# Editing a minibinder against the UPF0178 protein EV213_103311

The target was the Bacillales UPF0178 protein EV213_103311, possibly a single domain of it: MSVFVDADACPVKDEVLQVSREYGIRVVFVASYSHFSPSAIGHWIYVDSAKESADMYIVNHVAENDVAITDDYGLAGLLLPKRVYVLTSRGKSIHEGNITLHLNQRFLSQKARMAGQRSKGPTAIKQSDKAHFATALDTLLAKLASAADREAE

The starting design was a 94-residue minibinder: MLSDKEKARRLVELYREGKRAAEAKDKEAIVRINDEGNELEADFLPELERVGELLERAIEEGDAEVAAVFFALYYGVDLPEELVDEIERLIRRQ

This is the structural model for those sequences.
């Protein structure tokens, strides 16, 4: 099992690495070349600058029961049929029961921007938000590690 | 066959090469640098206790660049130039 991170806009990459290594779980950060950071630590895959290339890399390389970190609900919609667990940078789990609501919200916000209406953009992530995310990821990985142990069931 | 210290020094070199490659927008260099960095880091990322010992030894030996690499790996943080400078200052105070 691995954790894939849509890293072009991920504000919690340090938290992903720090939490995941406590479970011995491999983390793969996927980003476009325009976001190359020579100081970054971790296992990084850089793709062409087209954002669809980073998305397609993740879709093409995830396996069943992998975890993906992304705020892109379009990508989440492609991952859920593959039985991939999706967690946002704010610590929200995206699953079949709630993805339609999130897609509708995104569609309506996008329509408002195209009509010239100002929509409320995402607020800057705070340190307490990062702690919330870390707790959510830890809870998810603990659950998945327990389920893996019970697979000998 | 690189020792742990030699791997850390190579990672510092890759950081500096990566800065130049990013400034030059040299995509082929970025790929090479990233691939080598991933390879060198692979043994350290899951080995928190061992990295902590390597960090302490690097500080005792006064090797700021090696200490900066193991600090970044130990705490899971980026390796910017300011980190090397800050560690060098701490070593000099001893």

The site on the target combined a helix bearing Asp14, Leu17, Gln18, Arg21 and Glu22, a loop stretch from Tyr33 to Gly42, and a strand from His43 to Tyr46, with Asp48 just beyond. All structures and outcomes here came from computational prediction, so real binding may differ. Each variant carried one edit to the binder and was compared with the incumbent, the best design up to that point.

## The binder's loop after helix 4

L79A shortened binder Leu79, whose backbone hydrogen-bonded to that of target Ser39. In silico, affinity declined sharply relative to the starting design, which remained the incumbent. The variant could not be placed on the target with confidence. Alanine can make the same backbone bond, so the leucine side chain may have been holding the loop in position.

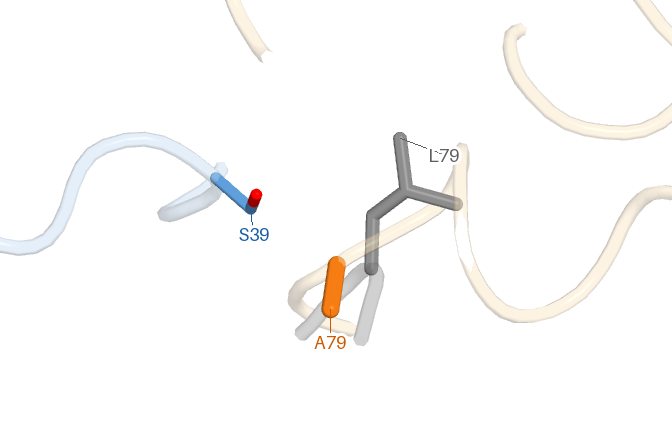
L79A near target Ser39, with the old side chain in gray, the new one in orange and target residues in blue. Here and below, any dashes link polar atoms that lie close in one sampled model; only those that persist from model to model count as bonds in the text.

G76L added a side chain at binder Gly76, which only grazed target Asp14, Leu17, Gln18 and Arg21. Judged against the incumbent, it improved predicted binding and was carried forward. Leu76 rested against target Leu17, Gln18 and Arg21, although binder Lys19 lost its contact with target Pro38 and binder Tyr75 its backbone bond to target Gln18. A nonpolar side chain probably covered surface that glycine had left open.

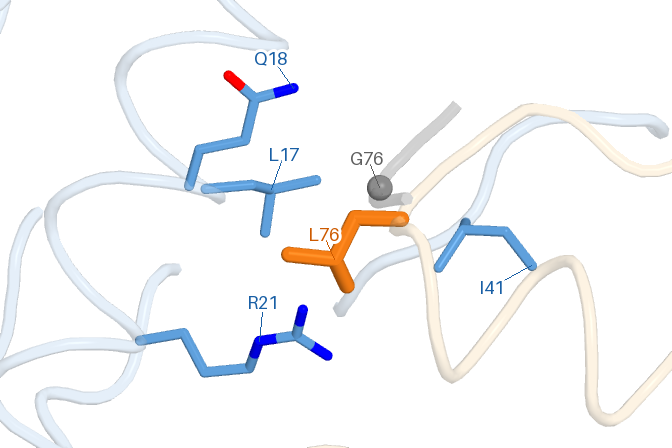
G76L beside target Leu17, Gln18, Arg21 and Ile41.

## Helix 2 at target Asp48

K27E reversed the charge of binder Lys27, which lay against target Tyr33 and formed a salt bridge with target Asp48. The edit compromised predicted affinity and was dropped. Glu27 still touched the tyrosine but put a negative charge near the aspartate, likely turning attraction into repulsion.

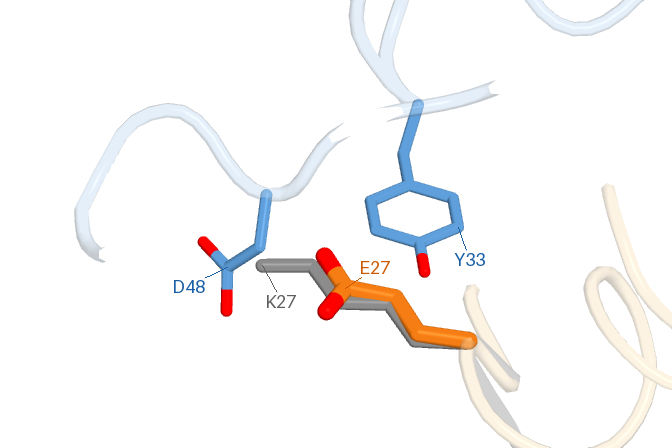
K27E with target Tyr33 and Asp48.

## The face of the target helix

L76F put an aromatic ring in place of binder Leu76, which contacted target Leu17, Gln18 and Arg21. The computed effect on binding was a large reduction, and leucine stayed. No reliable bound arrangement emerged, so there were no contacts to inspect. The rigid ring may have been too bulky for the space.

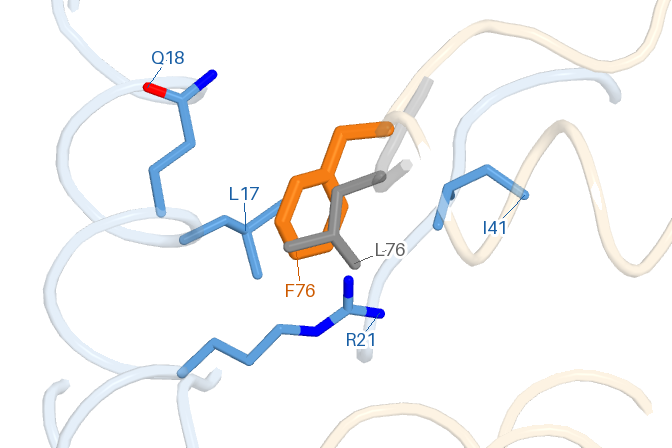
L76F beside target Leu17, Gln18, Arg21 and Ile41.

## Helices 2 and 3 near target Gly42 and Arg21

E41Q removed the charge from binder Glu41, in helix 2, which hydrogen-bonded to the backbone of target Gly42. The prediction classed it as affinity-enhancing, and this variant became the incumbent. Gln41 kept the bond, and binder Leu48 came into contact with target Arg21. A neutral amide is usually cheaper to bury than a carboxylate, which may account for the gain.

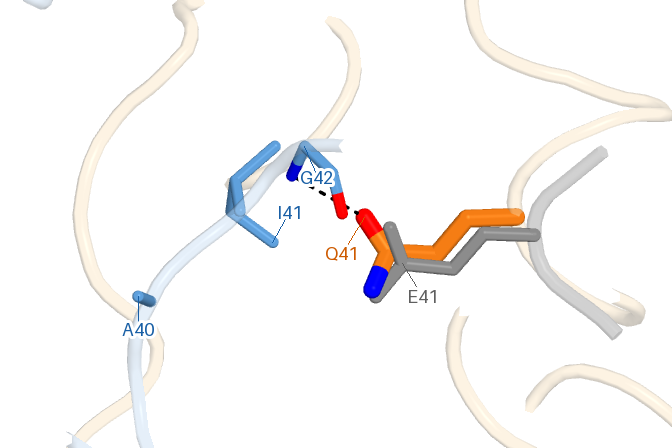
E41Q next to target Ala40, Ile41 and Gly42.

L48R replaced that helix 3 leucine, which now leaned on target Arg21. Modelled affinity improved over the incumbent, and the edit was kept. Binder Arg48 also lay against Arg21, despite their like charges. Elsewhere, binder Lys19 regained target Pro38, binder Tyr75 recovered its backbone bond to target Gln18, and binder Asp78 sat near the like charge of target Asp14. Arginines can stack, and the interface may have settled better overall, but the contacts gave no clear explanation.

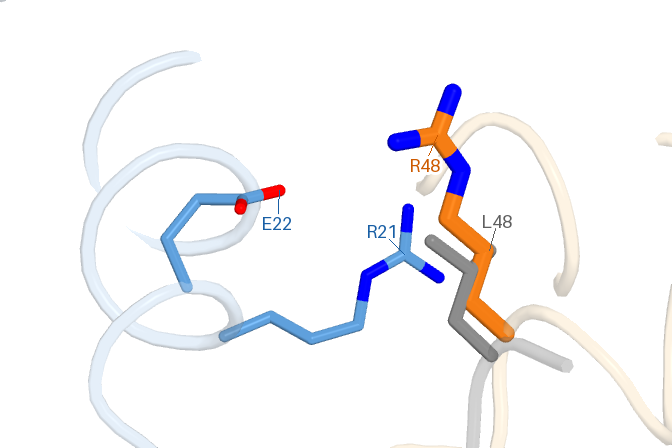
L48R with target Arg21 and Glu22.

L45A trimmed binder Leu45, a helix 2 residue that sat against target Gly42. Compared with the incumbent, it gave much weaker predicted binding and was discarded. Ala45 no longer reached the glycine and only brushed target Arg21. Since glycine offers no side chain, the binder probably had to supply the bulk to fill this spot.

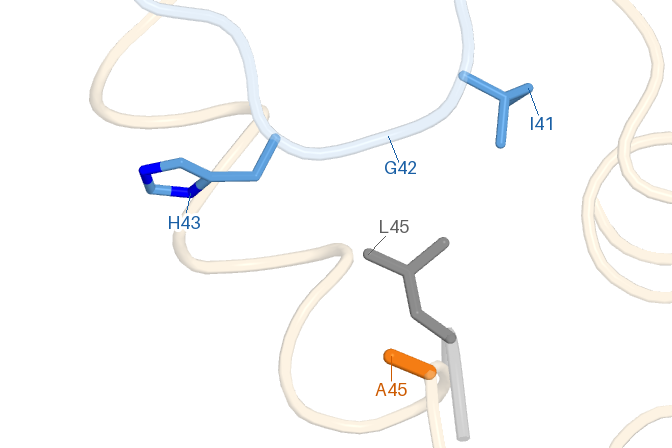
L45A near target Ile41, Gly42 and His43.

## The binder's N-terminus

M1P changed binder Met1, which had no lasting contact with the target. The edit left predicted affinity about the same and was not adopted. Pro1 made no steady contact either, consistent with a position outside the interface.

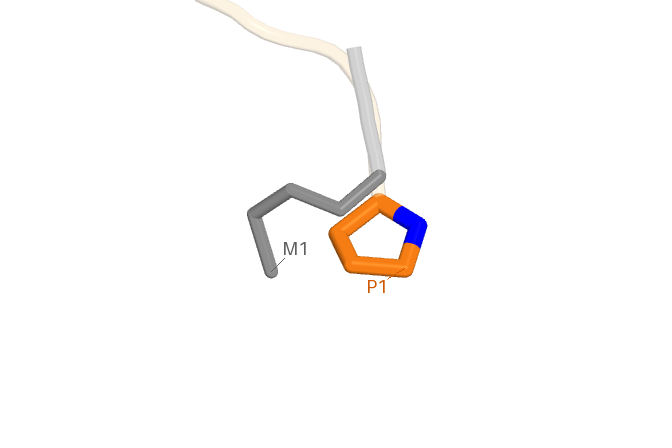
M1P, with no target residue close enough to be drawn.

## Helix 2 along the target strand

N38D made an acid of binder Asn38, which touched target His43 and hydrogen-bonded to the backbone of target Trp44. The modelled effect was a steep drop in binding, so the incumbent stood. Asp38 contacted and hydrogen-bonded to His43 but lost the Trp44 bond. Binder Lys19 also came off target Pro38, and binder Asn34 stopped resting on Trp44. A charged group may have been costly to bury against the strand.

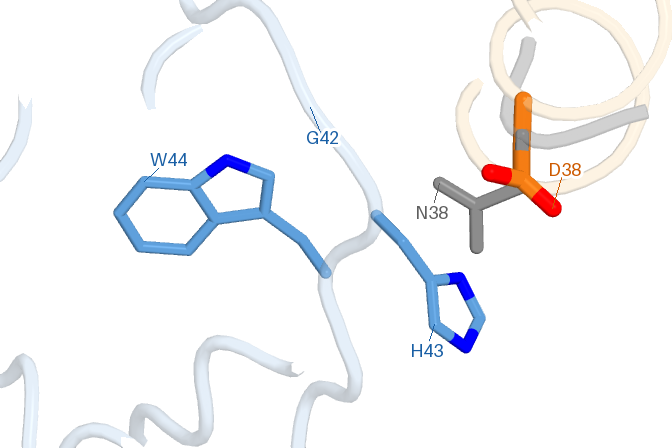
N38D facing target Gly42, His43 and Trp44.

N38Y put a tyrosine at the same binder position, in place of the asparagine that met target His43 and Trp44. It came out as roughly affinity-neutral in the prediction, and Asn38 stayed. Tyr38 lay across target Gly42 and His43 without the backbone bond, and binder Asn34 again lost its packing against Trp44. That backbone bond therefore seemed replaceable, perhaps by ring packing, which pointed to charge as the aspartate's likelier problem.

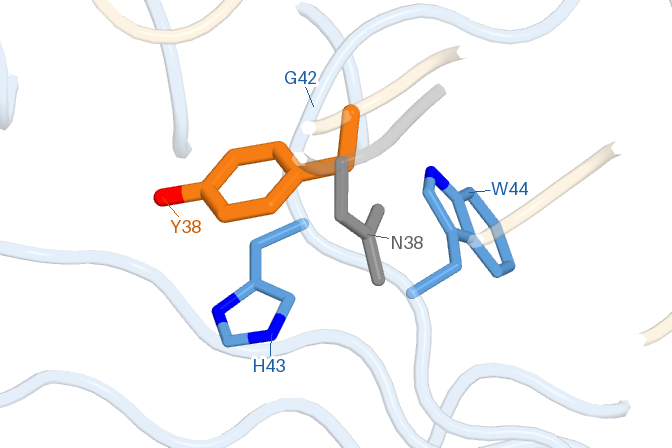
N38Y facing target Gly42, His43 and Trp44.

## Binder positions 76 and 74 on the target helix

L76D placed an acid where binder Leu76 met target Leu17, Gln18 and Arg21. Computed affinity fell far below the incumbent's, and the edit was dropped. Asp76 touched Leu17 and Gln18 and formed a salt bridge with Arg21, while binder Tyr75 lost its backbone bond to Gln18. The ion pair apparently could not pay for pressing a carboxylate against nonpolar Leu17.

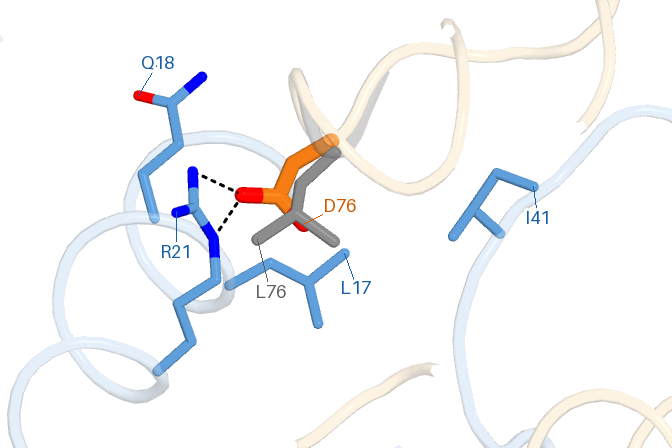
L76D beside target Leu17, Gln18, Arg21 and Ile41.

L76A cut the same binder leucine, with its three partners on the target helix, down to a methyl group. Against the incumbent, it made little difference to expected binding, and leucine was retained. Ala76 still touched target Leu17 and Gln18, though not Arg21. Across all residues tried here, a small or medium aliphatic side chain seemed to be what counted.

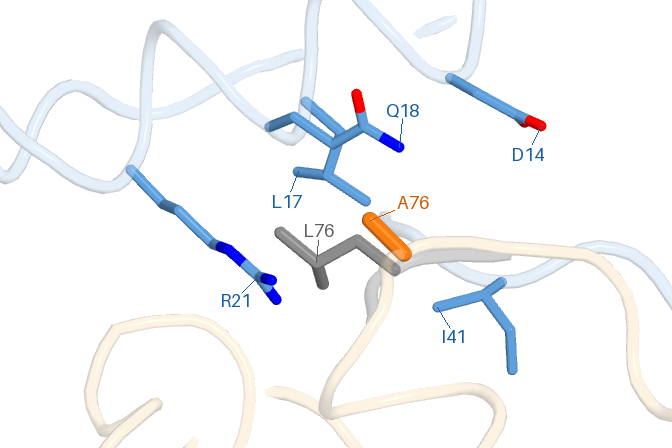
L76A among target Asp14, Leu17, Gln18, Arg21 and Ile41.

Y74D replaced binder Tyr74, in helix 4, whose backbone hydrogen-bonded to target Arg21. The edit weakened predicted affinity and was not kept. Asp74 preserved that bond, but binder Leu79 lost its packing against target Ser39. The local contacts did not explain the decline, though the ring may have supported the binder's own structure.

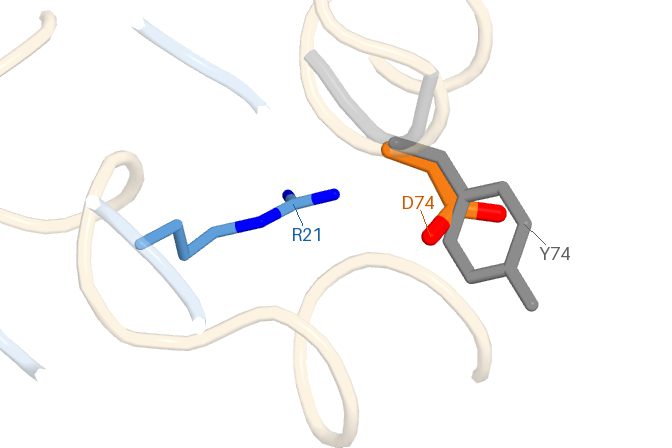
Y74D near target Arg21.

## The target strand and Arg21

N34D altered binder Asn34, in helix 2, which hydrogen-bonded to the backbone of target Trp44 and lay against Trp44 and Tyr46. The predicted effect on binding was a reduction, leaving the incumbent in place. Asp34 kept both packing contacts but lost the bond, plausibly because a carboxylate cannot donate a hydrogen as an amide does. Farther off, binder Asp78 moved away from target Asp14, and binder Leu79 no longer packed against target Ser39.

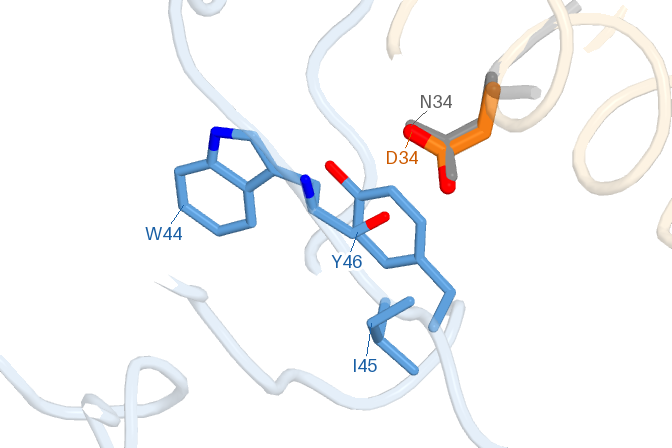
N34D against target Trp44, Ile45 and Tyr46.

R48H exchanged binder Arg48, which lay alongside target Arg21, for histidine. The model rated it affinity-reducing, so arginine stayed. His48 touched and hydrogen-bonded to Arg21, but binder Leu73 lost its backbone bond to that residue. The new bond may have drawn Arg21 away from helix 4. Arginine's length or charge may also have mattered, since it beat both leucine and histidine.

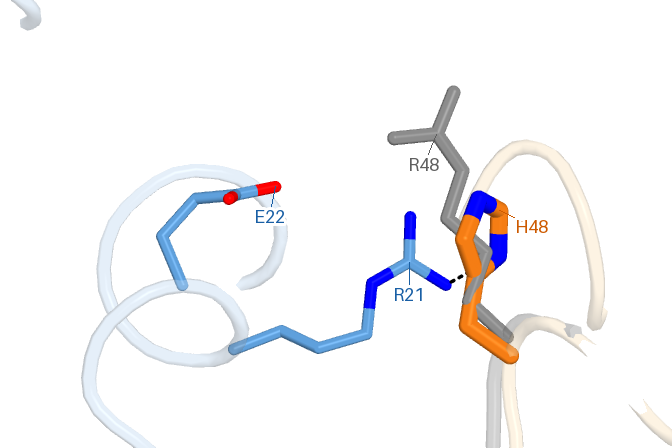
R48H with target Arg21 and Glu22.

## The whole interface

The best design combined G76L, E41Q and L48R. It was predicted to bind far better than the starting design, with a confidently modelled interface.

Its sequence was: MLSDKEKARRLVELYREGKRAAEAKDKEAIVRINDEGNELQADFLPERERVGELLERAIEEGDAEVAAVFFALYYLVDLPEELVDEIERLIRRQ

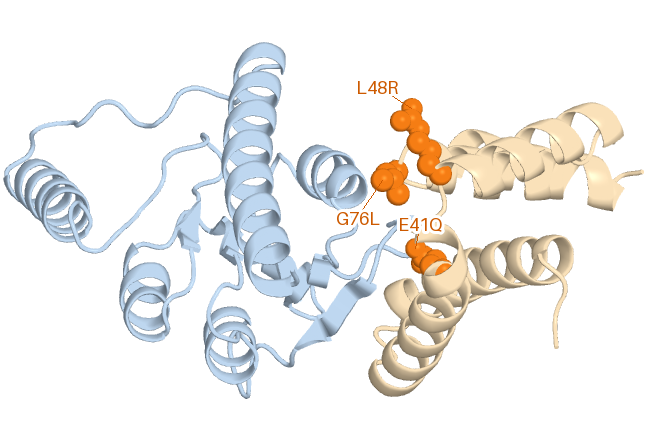
The final complex, with the target in pale blue, the binder in pale orange and side chains that differ from the start as orange spheres.

The predictions favored leucine over alanine at binder positions 45 and 79, beside target Gly42 and Ser39, and a modest aliphatic residue, leucine or alanine, at 76 against the target helix. Along the target strand and neighboring loop, they favored neutral side chains on the binder: asparagine at 34, asparagine or tyrosine at 38, and glutamine at 41. They also preferred binder Lys27 opposite target Asp48, with binder Arg48 and Tyr74 near target Arg21. Binder Tyr15, Ala22, Ile30 and Val31 covered the target's loop from Tyr33 to Ser39 but were never varied.

The changes to avoid were shrinking binder Leu45 or Leu79, placing phenylalanine at 76 or histidine at 48, and above all adding acids at the interface. Each new carboxylate, at binder position 27, 34, 38, 74 or 76, lowered predicted binding, even when it gained a hydrogen bond or a salt bridge.